Notes on an antibody Fv against a Streblomastix strix protein

The target is the condensin complex subunit 1 C-terminal domain-containing protein of Streblomastix strix, possibly a single domain of it: MLECDGINKIFALFQQTEDEYKKNQAAVCIGRLFKSREIENRQMRSEIIAHLKTMINDPDEWNKNQSRFSLKFLAQNAVNRAEIEADGFVIPEQNAD

Starting Fv, with heavy (H:) and light (L:) chains each numbered sequentially: VH: QVQLKESGPGLVAPSQSLSITCTVSGFSLTKNIVNWVRQPPGKGLEWLGMIYSVGLAVYNSALKSRLSISKDNSKSQVFLKMNSLHTDDTARYYCAREAKLTLDYWGQGTTLTVSS VL: DIQMTQSPASLSASVGETVTITCRASGNIDNQLAWYQQKQGKSPQLLVYYANKLADGVPSRFSGSGSGTQYSLKINSLQPEDFGSYYCQHSFKDPLTFGGGTKLEIK

A model of the two together, with the target as the first chain:
């Protein structure tokens, strides 16, 4: 978690890009890098989780699956989970298979 | 209209416990984070902790062993409890709503005096 | 924990002057800094968030700046209602510590 340069660079890309594909990829990448660890940077935690939540309903199957997996891993941490479950949000369960 | 109002006992003896209630209106505790901050007389602000909309509380590490933050969503109330009071706990206690990672609305505060 | 060092602790100035208050964080807070004004006997009120954005209703004579670990609040053309105490606070990670405060007094 002390390897901040790469993560901060990815987060800067997430914030600055106008390309929705790059934005989605950056959000998933950060979610995967943290897995079950707390995203300590509070702005990053808020913005990444909010974006992953919007991807749950994306028609693209990769976006739906990767965002669900990222949210499930992040939710193993209590602080991340508190942000995810705000407003009653429920992470969709994967259907069969 | 967003409002927060603290109420507490005013005067408490050392070693006893404090309970302060923050009553909120104009926003929902199921959607918002509330913070607790105190200010000793003539001194600066000290962050005590916060409670997430889902009920998870986070505390100032120096005070964690004595603090408890909880809430009742249906009553629009947030509670601060502090055990084992010392005279150094004399302060004005505030609750504040968090938005955009800042405390955008504050209550008027309630004064706690810890004195024998 | 990230500690906030605020200076000066007190400052005397006349109406119409321009003053600058500084806040240094012991580690990078990535612009997640707020400034609060507290008039005597009142609750703190938000002035600036995200280091340089003015809260609603705050006069444009207030401005925030900085990045990384160094931040400033500038008050142009001081008005009588600007005297009081000012606090910075970071919100980068727990705990959300405040600076020690700056008391701005009339000269």
């Amino acid at each position: 978690m002390l390897e901040c340069d790469g993560i901060n660079k990815i987060f800067a890309l997430f914030q600055q890009t106008e390309d929705e594909y790059k934005k989605n990829q950056a959000a998933v990448c950060i979610g995967r890098l943290f897995k079950s660890r707390e995203i300590e940077n509070r702005q990053m935690r808020s913005e990444i989780i909010a974006h992953l939540k919007t991807m749950i309903n994306d028609p693209d199957e990769w976006n739906k699956n990767q965002s669900r997996f990222s949210l499930k891993f992040l939710a193993q941490n209590a602080v991340n989970r508190a942000e995810i479950e705000a407003d009653g949000f429920v992470i969709p369960e994967q259907n069969a298979d | 209209q967003v409002q927060l109002k603290e109420s507490g006992p005013g005067l408490v003896a050392p070693s006893q416990s404090l309970s302060i209630t923050c009553t909120v209106s104009g926003f929902s505790l199921t959607k918002n984070i509330v913070n607790w901050v105190r200010q000793p007389p003539g001194k600066g602000l000290e962050w005590l902790g916060m409670i997430y909309s889902v009920g998870l509380a986070v505390y100032n590490s120096a005070l964690k062993s004595r603090l408890s933050i909880s809430k009742d969503n249906s009553k629009s109330q947030v509670f601060l409890k502090m055990n084992s009071l010392h005279t150094d706990d004399t302060a004005r206690y505030y609750c504040a709503r968090e938005a955009k990672l800042t405390l955008d609305y504050w209550g008027q505060g309630t004064t706690l005096t810890v004195s024998s | 924990d990230i500690q906030m060092t605020q200076s000066p602790a007190s400052l005397s100035a006349s109406v119409g002057e321009t003053v600058t208050i500084t806040c240094r964080a012991s580690g990078n807070i990535d612009n997640q800094l707020a400034w609060y004004q507290q008039k005597q006997g009142k609750s703190p009120q938000l002035l600036v968030y995200y280091a340089n954005k003015l809260a609603d209703g705050v006069p444009s004579r207030f401005s925030g700046s900085g990045s990384g670990t160094q931040y400033s609040l500038k008050i142009n053309s001081l008005q009588p209602e600007d005297f009081g105490s000012y606090y910075c606070q970071h919100s980068f990670k727990d705990p959300l510590t405040f600076g020690g405060g700056t008391k701005l007094e009339i000269k």

Nothing here is measured; every structure and every outcome is a computed prediction.

The first mutant pairs H:Y52W with L:F92W. H:Tyr52, in CDR-H2, hydrogen-bonds to target Arg45 and rests against Ala82. L:Phe92, in CDR-L3, lies against target Asn41 and makes a backbone-to-backbone hydrogen bond with Arg42. It would seem that the pair leaves predicted affinity far lower. The complex can no longer be placed reliably. Tryptophan may be too bulky at either site, but the two effects cannot be separated.

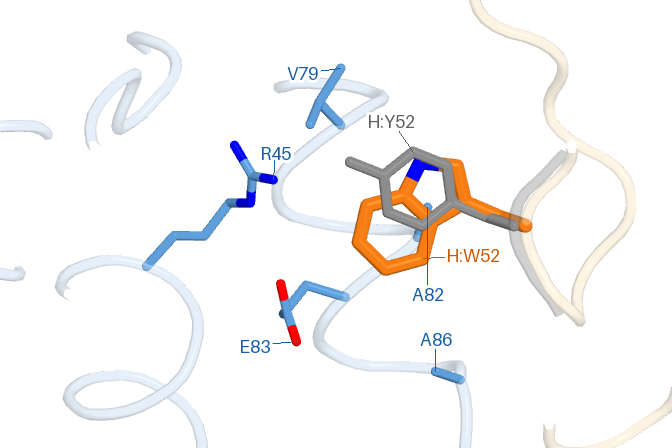
H:Y52W near target Arg45, Ala82 and Glu83, with the old side chain in gray, the new one in orange and target residues in blue. Throughout, dashed lines are the polar contacts of just the one model drawn; the discussion ignores those that don't recur across predictions.

H:T30R replaces a CDR-H1 threonine that just grazes target Asp87. Our model estimates that binding is essentially unchanged. The arginine also only grazes Asp87, probably too peripheral for the opposite charges to matter. The starting sequence remains the working design.

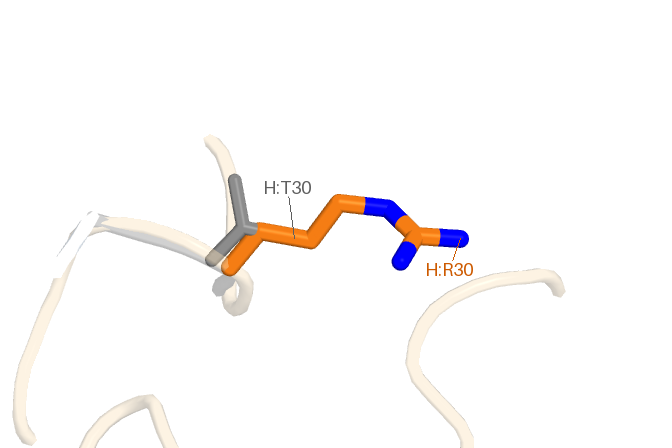
H:T30R, with no target residue close enough to be drawn.

H:S53D changes a CDR-H2 serine in faint contact with target Ala86 and Asp87. Flag on H:S53D: possible no-op for predicted affinity. The aspartate settles against Ala86, apparently to little effect, and is not kept.

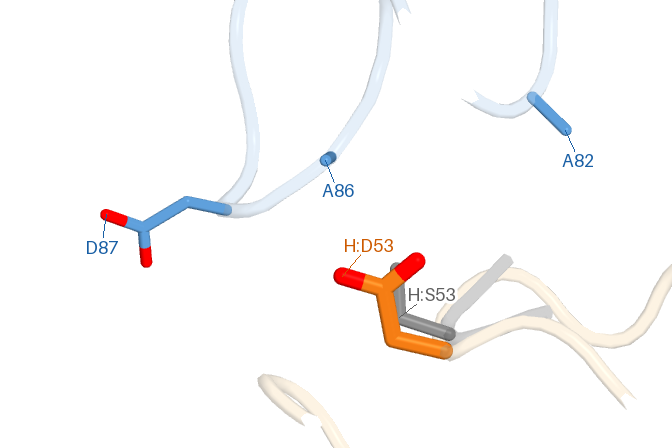
H:S53D beside target Ala82, Ala86 and Asp87.

H:L101D replaces the CDR-H3 leucine that lies against target Arg42 and Gln43. Predicted affinity would seem to end up much lower. No dependable bound arrangement emerges, so the cause is uncertain. Despite the nearby arginine, a short, charged side chain may be costly to bury here. The leucine stays.

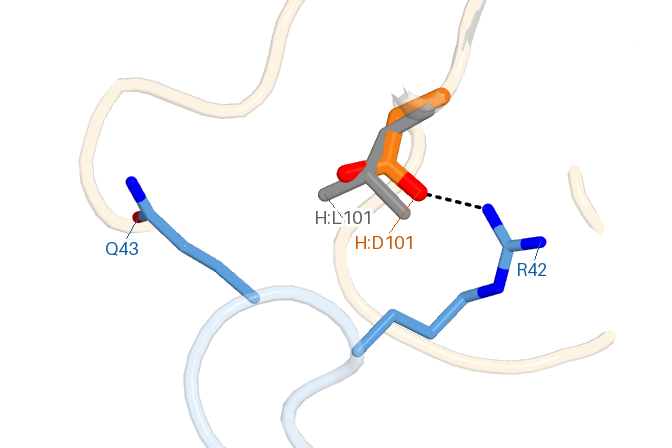
H:L101D with target Arg42 and Gln43.

H:V54S alters a CDR-H2 valine touching target Ala82 and Glu85. Our model estimates that it boosts binding. The serine keeps only the Ala82 contact, while H:Met50 comes up against target Arg42. A hydroxyl may suit this spot near an acidic residue better than a purely nonpolar group, though no new hydrogen bond appears. This mutant becomes the working design.

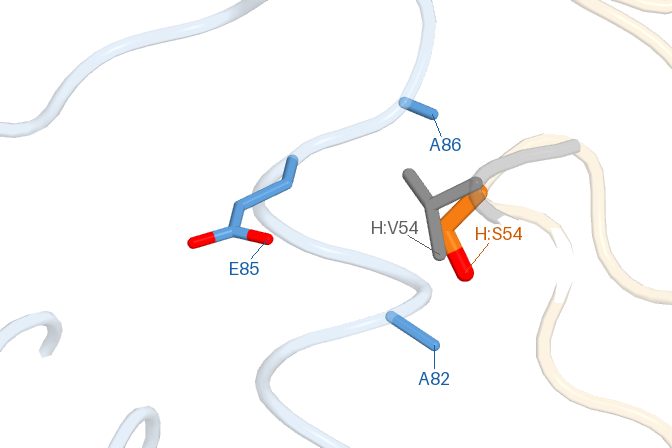
H:V54S beside target Ala82, Glu85 and Ala86.

The next mutant combines H:L56V and L:S91D. H:Leu56, in CDR-H2, sits against target Val79 and Ala82, and L:Ser91, in CDR-L3, brushes target Arg42. Flag on the pair: possible large loss of predicted affinity. The valine reaches only Ala82, and the aspartate still only brushes Arg42. L:Tyr50 gains contact with target Gln43, but L:Gln32 loses its hydrogen bond to that residue's backbone, and H:Met50 leaves Arg42. Either replacement could contribute, and neither is kept.

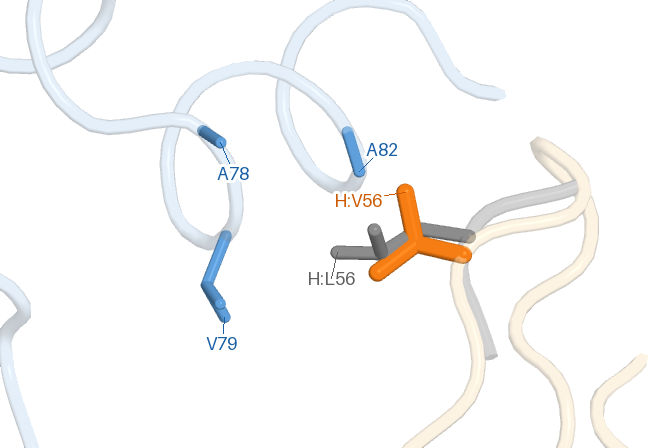
H:L56V facing target Ala78, Val79 and Ala82.

L:D94F replaces a CDR-L3 aspartate that forms a salt bridge with target Arg42 but also sits near the like-charged Glu38. It would seem that this leaves predicted affinity higher. The phenylalanine lies against Arg42. H:Tyr52 now touches and hydrogen-bonds to target Glu83, and H:Leu56 reaches Ala78. Meanwhile H:Thr30 and H:Lys31 let go of target Asp87, and H:Met50 of Arg42. Removing the repulsion and giving the arginine an aromatic face probably outweighs the lost salt bridge. The working design takes on L:D94F.

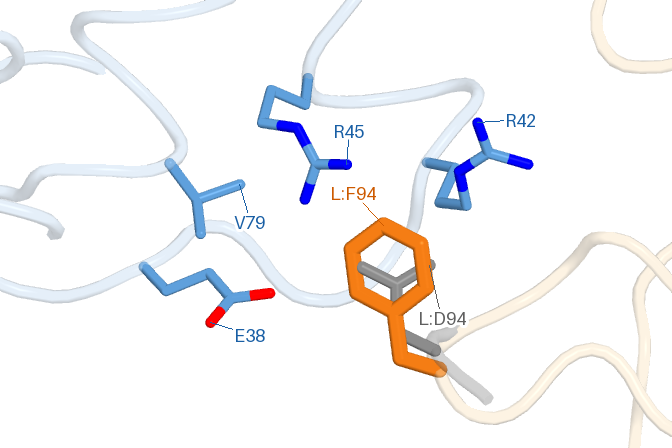
L:D94F among target Glu38, Arg42, Arg45 and Val79.

L:S91G removes the serine side chain at the margin of target Arg42. Our model estimates no real change in binding. The glycine backbone hydrogen-bonds to Arg42, while L:Tyr50 loses the hydrogen bond and contact it has with target Gln43 in the working design. These shifts may cancel, and the serine is retained.

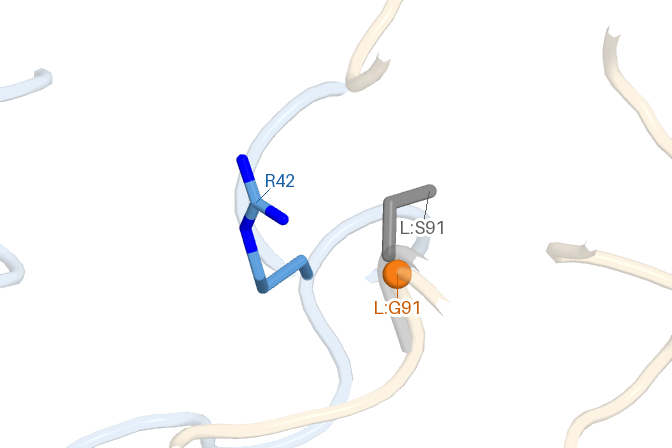
L:S91G next to target Arg42.

L:F92E replaces the ring that lies against target Asn41, at the position whose backbone pairs with Arg42. Flag on L:F92E: possible steep drop in predicted affinity. The glutamate preserves both interactions and even adds a hydrogen bond to Asn41, so the contacts do not explain the result. Losing aromatic surface, or adding negative charge near a target loop carrying Glu38 and Glu40, may be responsible. The phenylalanine stays.

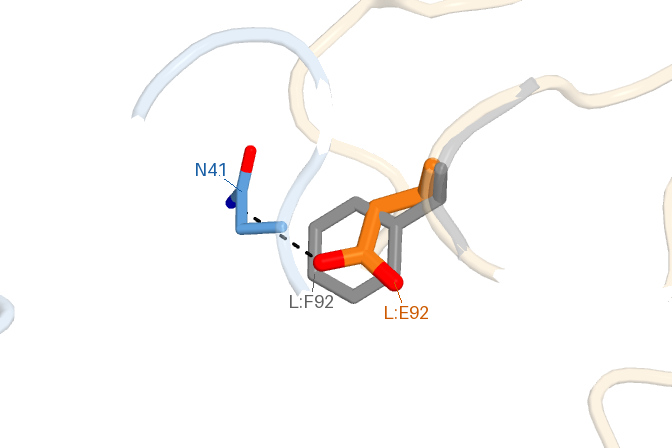
L:F92E against target Asn41.

H:S54T and H:T102Q come together. H:Ser54 touches target Ala82, while H:Thr102, in CDR-H3, has no lasting contact with the target. The pair would seem to leave predicted affinity higher. H:Thr54 touches both Ala82 and Glu85, and H:Gln102 makes no stable contact either. Threonine plausibly restores valine's reach while keeping a hydroxyl, but an indirect effect of the glutamine cannot be excluded. Both enter the working design.

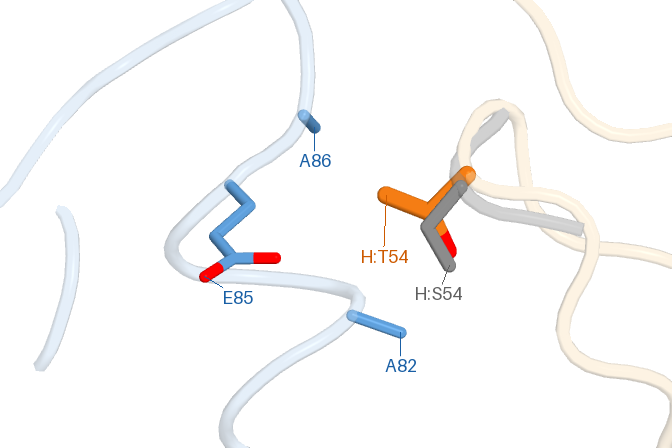
H:S54T beside target Ala82, Glu85 and Ala86.

H:L56V now appears alone, with the leucine spanning target Ala78, Val79 and Ala82. Our model estimates that it diminishes binding. Valine holds only Ala82, and is probably too short to cover this hydrophobic stretch of helix. That suggests it shares in the earlier loss with L:S91D, although the background differs. The working design keeps leucine.

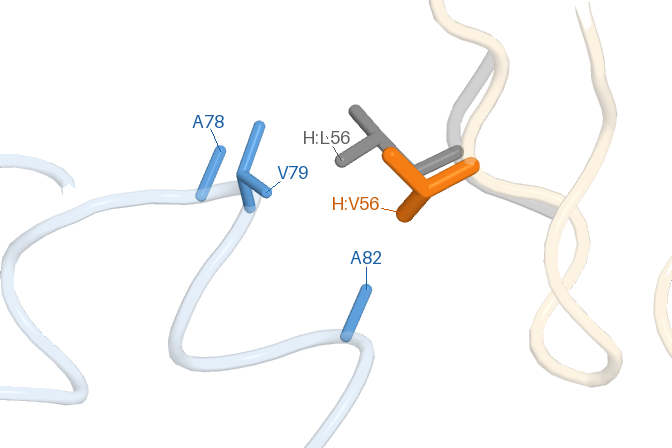
H:L56V alone, facing target Ala78, Val79 and Ala82.

H:Y52I is paired with L:L96A. H:Tyr52 hydrogen-bonds to target Arg45 and Glu83 and nestles against Val79, Ala82 and Glu83. L:Leu96, in CDR-L3, flanks target Arg42. Flag on the pair: possible major loss of predicted affinity. The model cannot settle on a binding mode. Isoleucine lacks tyrosine's ring and hydroxyl, and alanine likely leaves a gap beside Arg42, so either could be the cause. Both are dropped.

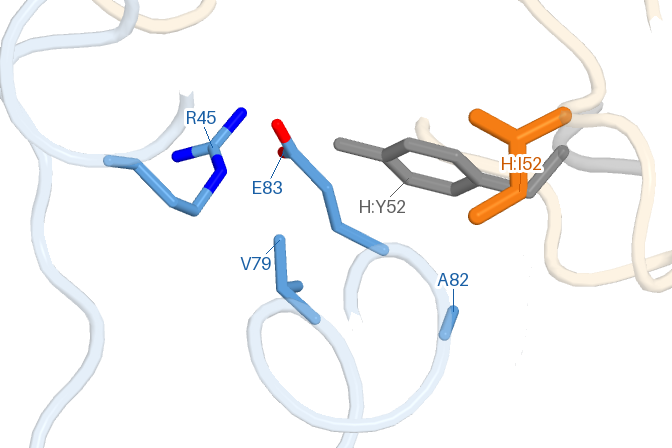
H:Y52I near target Arg45, Val79, Ala82 and Glu83.

H:L101Q changes the leucine adjoining target Arg42 and Gln43. It would seem that predicted affinity stays about where it was. The glutamine gives up Gln43 but keeps contact with Arg42 and hydrogen-bonds to its backbone. Since a neutral polar residue is tolerated, the trouble with aspartate is more likely its charge or short reach than polarity itself. Leucine remains in the working design.

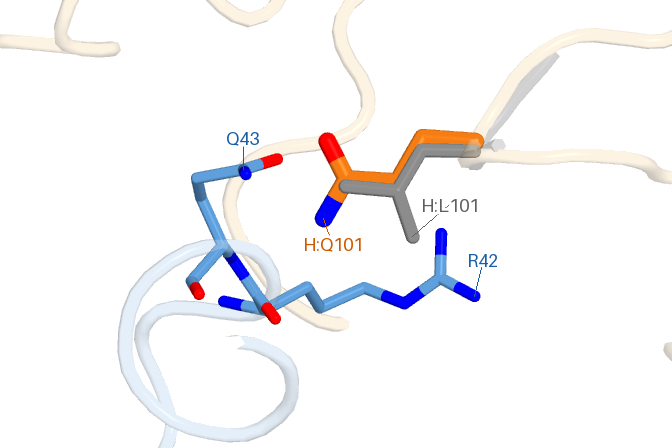
H:L101Q with target Arg42 and Gln43.

L:S91E puts a glutamate where serine lightly touches target Arg42. Our model estimates that binding hardly changes. The contact stays faint, with no salt bridge, and L:Gln32 loses its hydrogen bond to the backbone of target Gln43. The side chain at L:91 seems poorly placed to engage the arginine, and the replacement is not adopted.

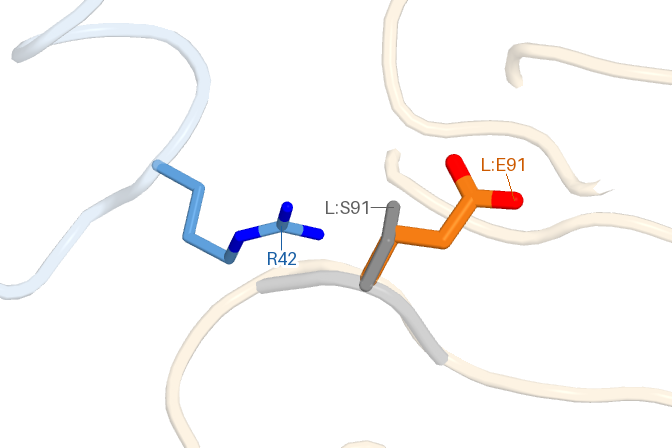
L:S91E next to target Arg42.

L:Q32E changes a CDR-L1 glutamine that hydrogen-bonds to target Asn41 and the Gln43 backbone, and also leans on Gln43. Flag on L:Q32E: possible loss of predicted affinity. The glutamate keeps its interactions with Gln43 but loses the bond to Asn41, perhaps because a carboxylate cannot donate a hydrogen bond as an amide can. The glutamine stays.

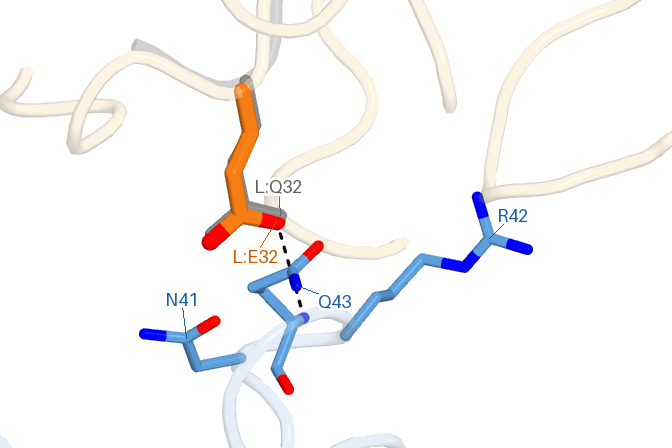
L:Q32E with target Asn41, Arg42 and Gln43.

The best design overall is the working design carrying H:V54T, H:T102Q and L:D94F. It is predicted to bind far better than the start, and its interface is modelled with confidence.

Final sequence: VH: QVQLKESGPGLVAPSQSLSITCTVSGFSLTKNIVNWVRQPPGKGLEWLGMIYSTGLAVYNSALKSRLSISKDNSKSQVFLKMNSLHTDDTARYYCAREAKLQLDYWGQGTTLTVSS VL: DIQMTQSPASLSASVGETVTITCRASGNIDNQLAWYQQKQGKSPQLLVYYANKLADGVPSRFSGSGSGTQYSLKINSLQPEDFGSYYCQHSFKFPLTFGGGTKLEIK

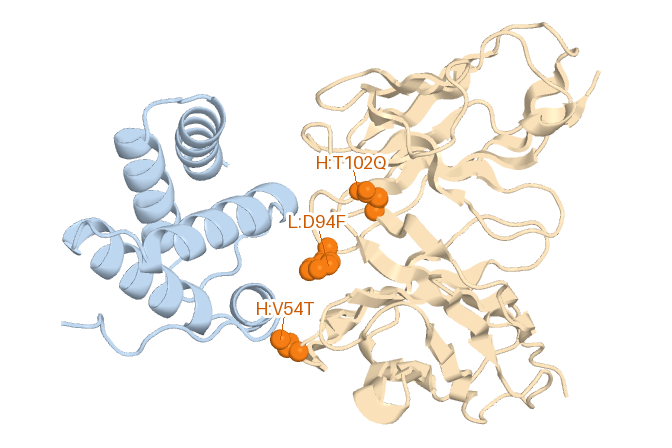
The whole final complex, with the target in pale blue, the binder in pale orange and the side chains that differ from the start as orange spheres.

The predictions favor a binder that surrounds target Arg42. H:Glu98, never varied here, supplies the salt bridge, while H:Leu101, L:Phe94 and L:Leu96 provide nonpolar surface and the L:Phe92 backbone adds a hydrogen bond. Neutral glutamine also serves at H:101. Beside the arginine, target Asn41 and Gln43 appear to want phenylalanine at L:92 and an amide at L:32, with the untested L:Lys93 lying against Glu40.

Along the target helix from Ala78 to Glu85, the predictions favor a hydrophobic side chain with leucine's reach at H:56 and a small hydroxyl-bearing residue at H:54. Tyrosine at H:52 links target Arg45 and Glu83 and looks worth keeping, though, like L:Leu96, it is replaced only in double mutants.

The predictions weigh against shortening H:Leu56 and against acidic residues at H:101, L:32, L:92 and L:94, however inviting the nearby Arg42 looks. The single replacements tried at H:30, H:53 and L:91 make little difference to modelled binding.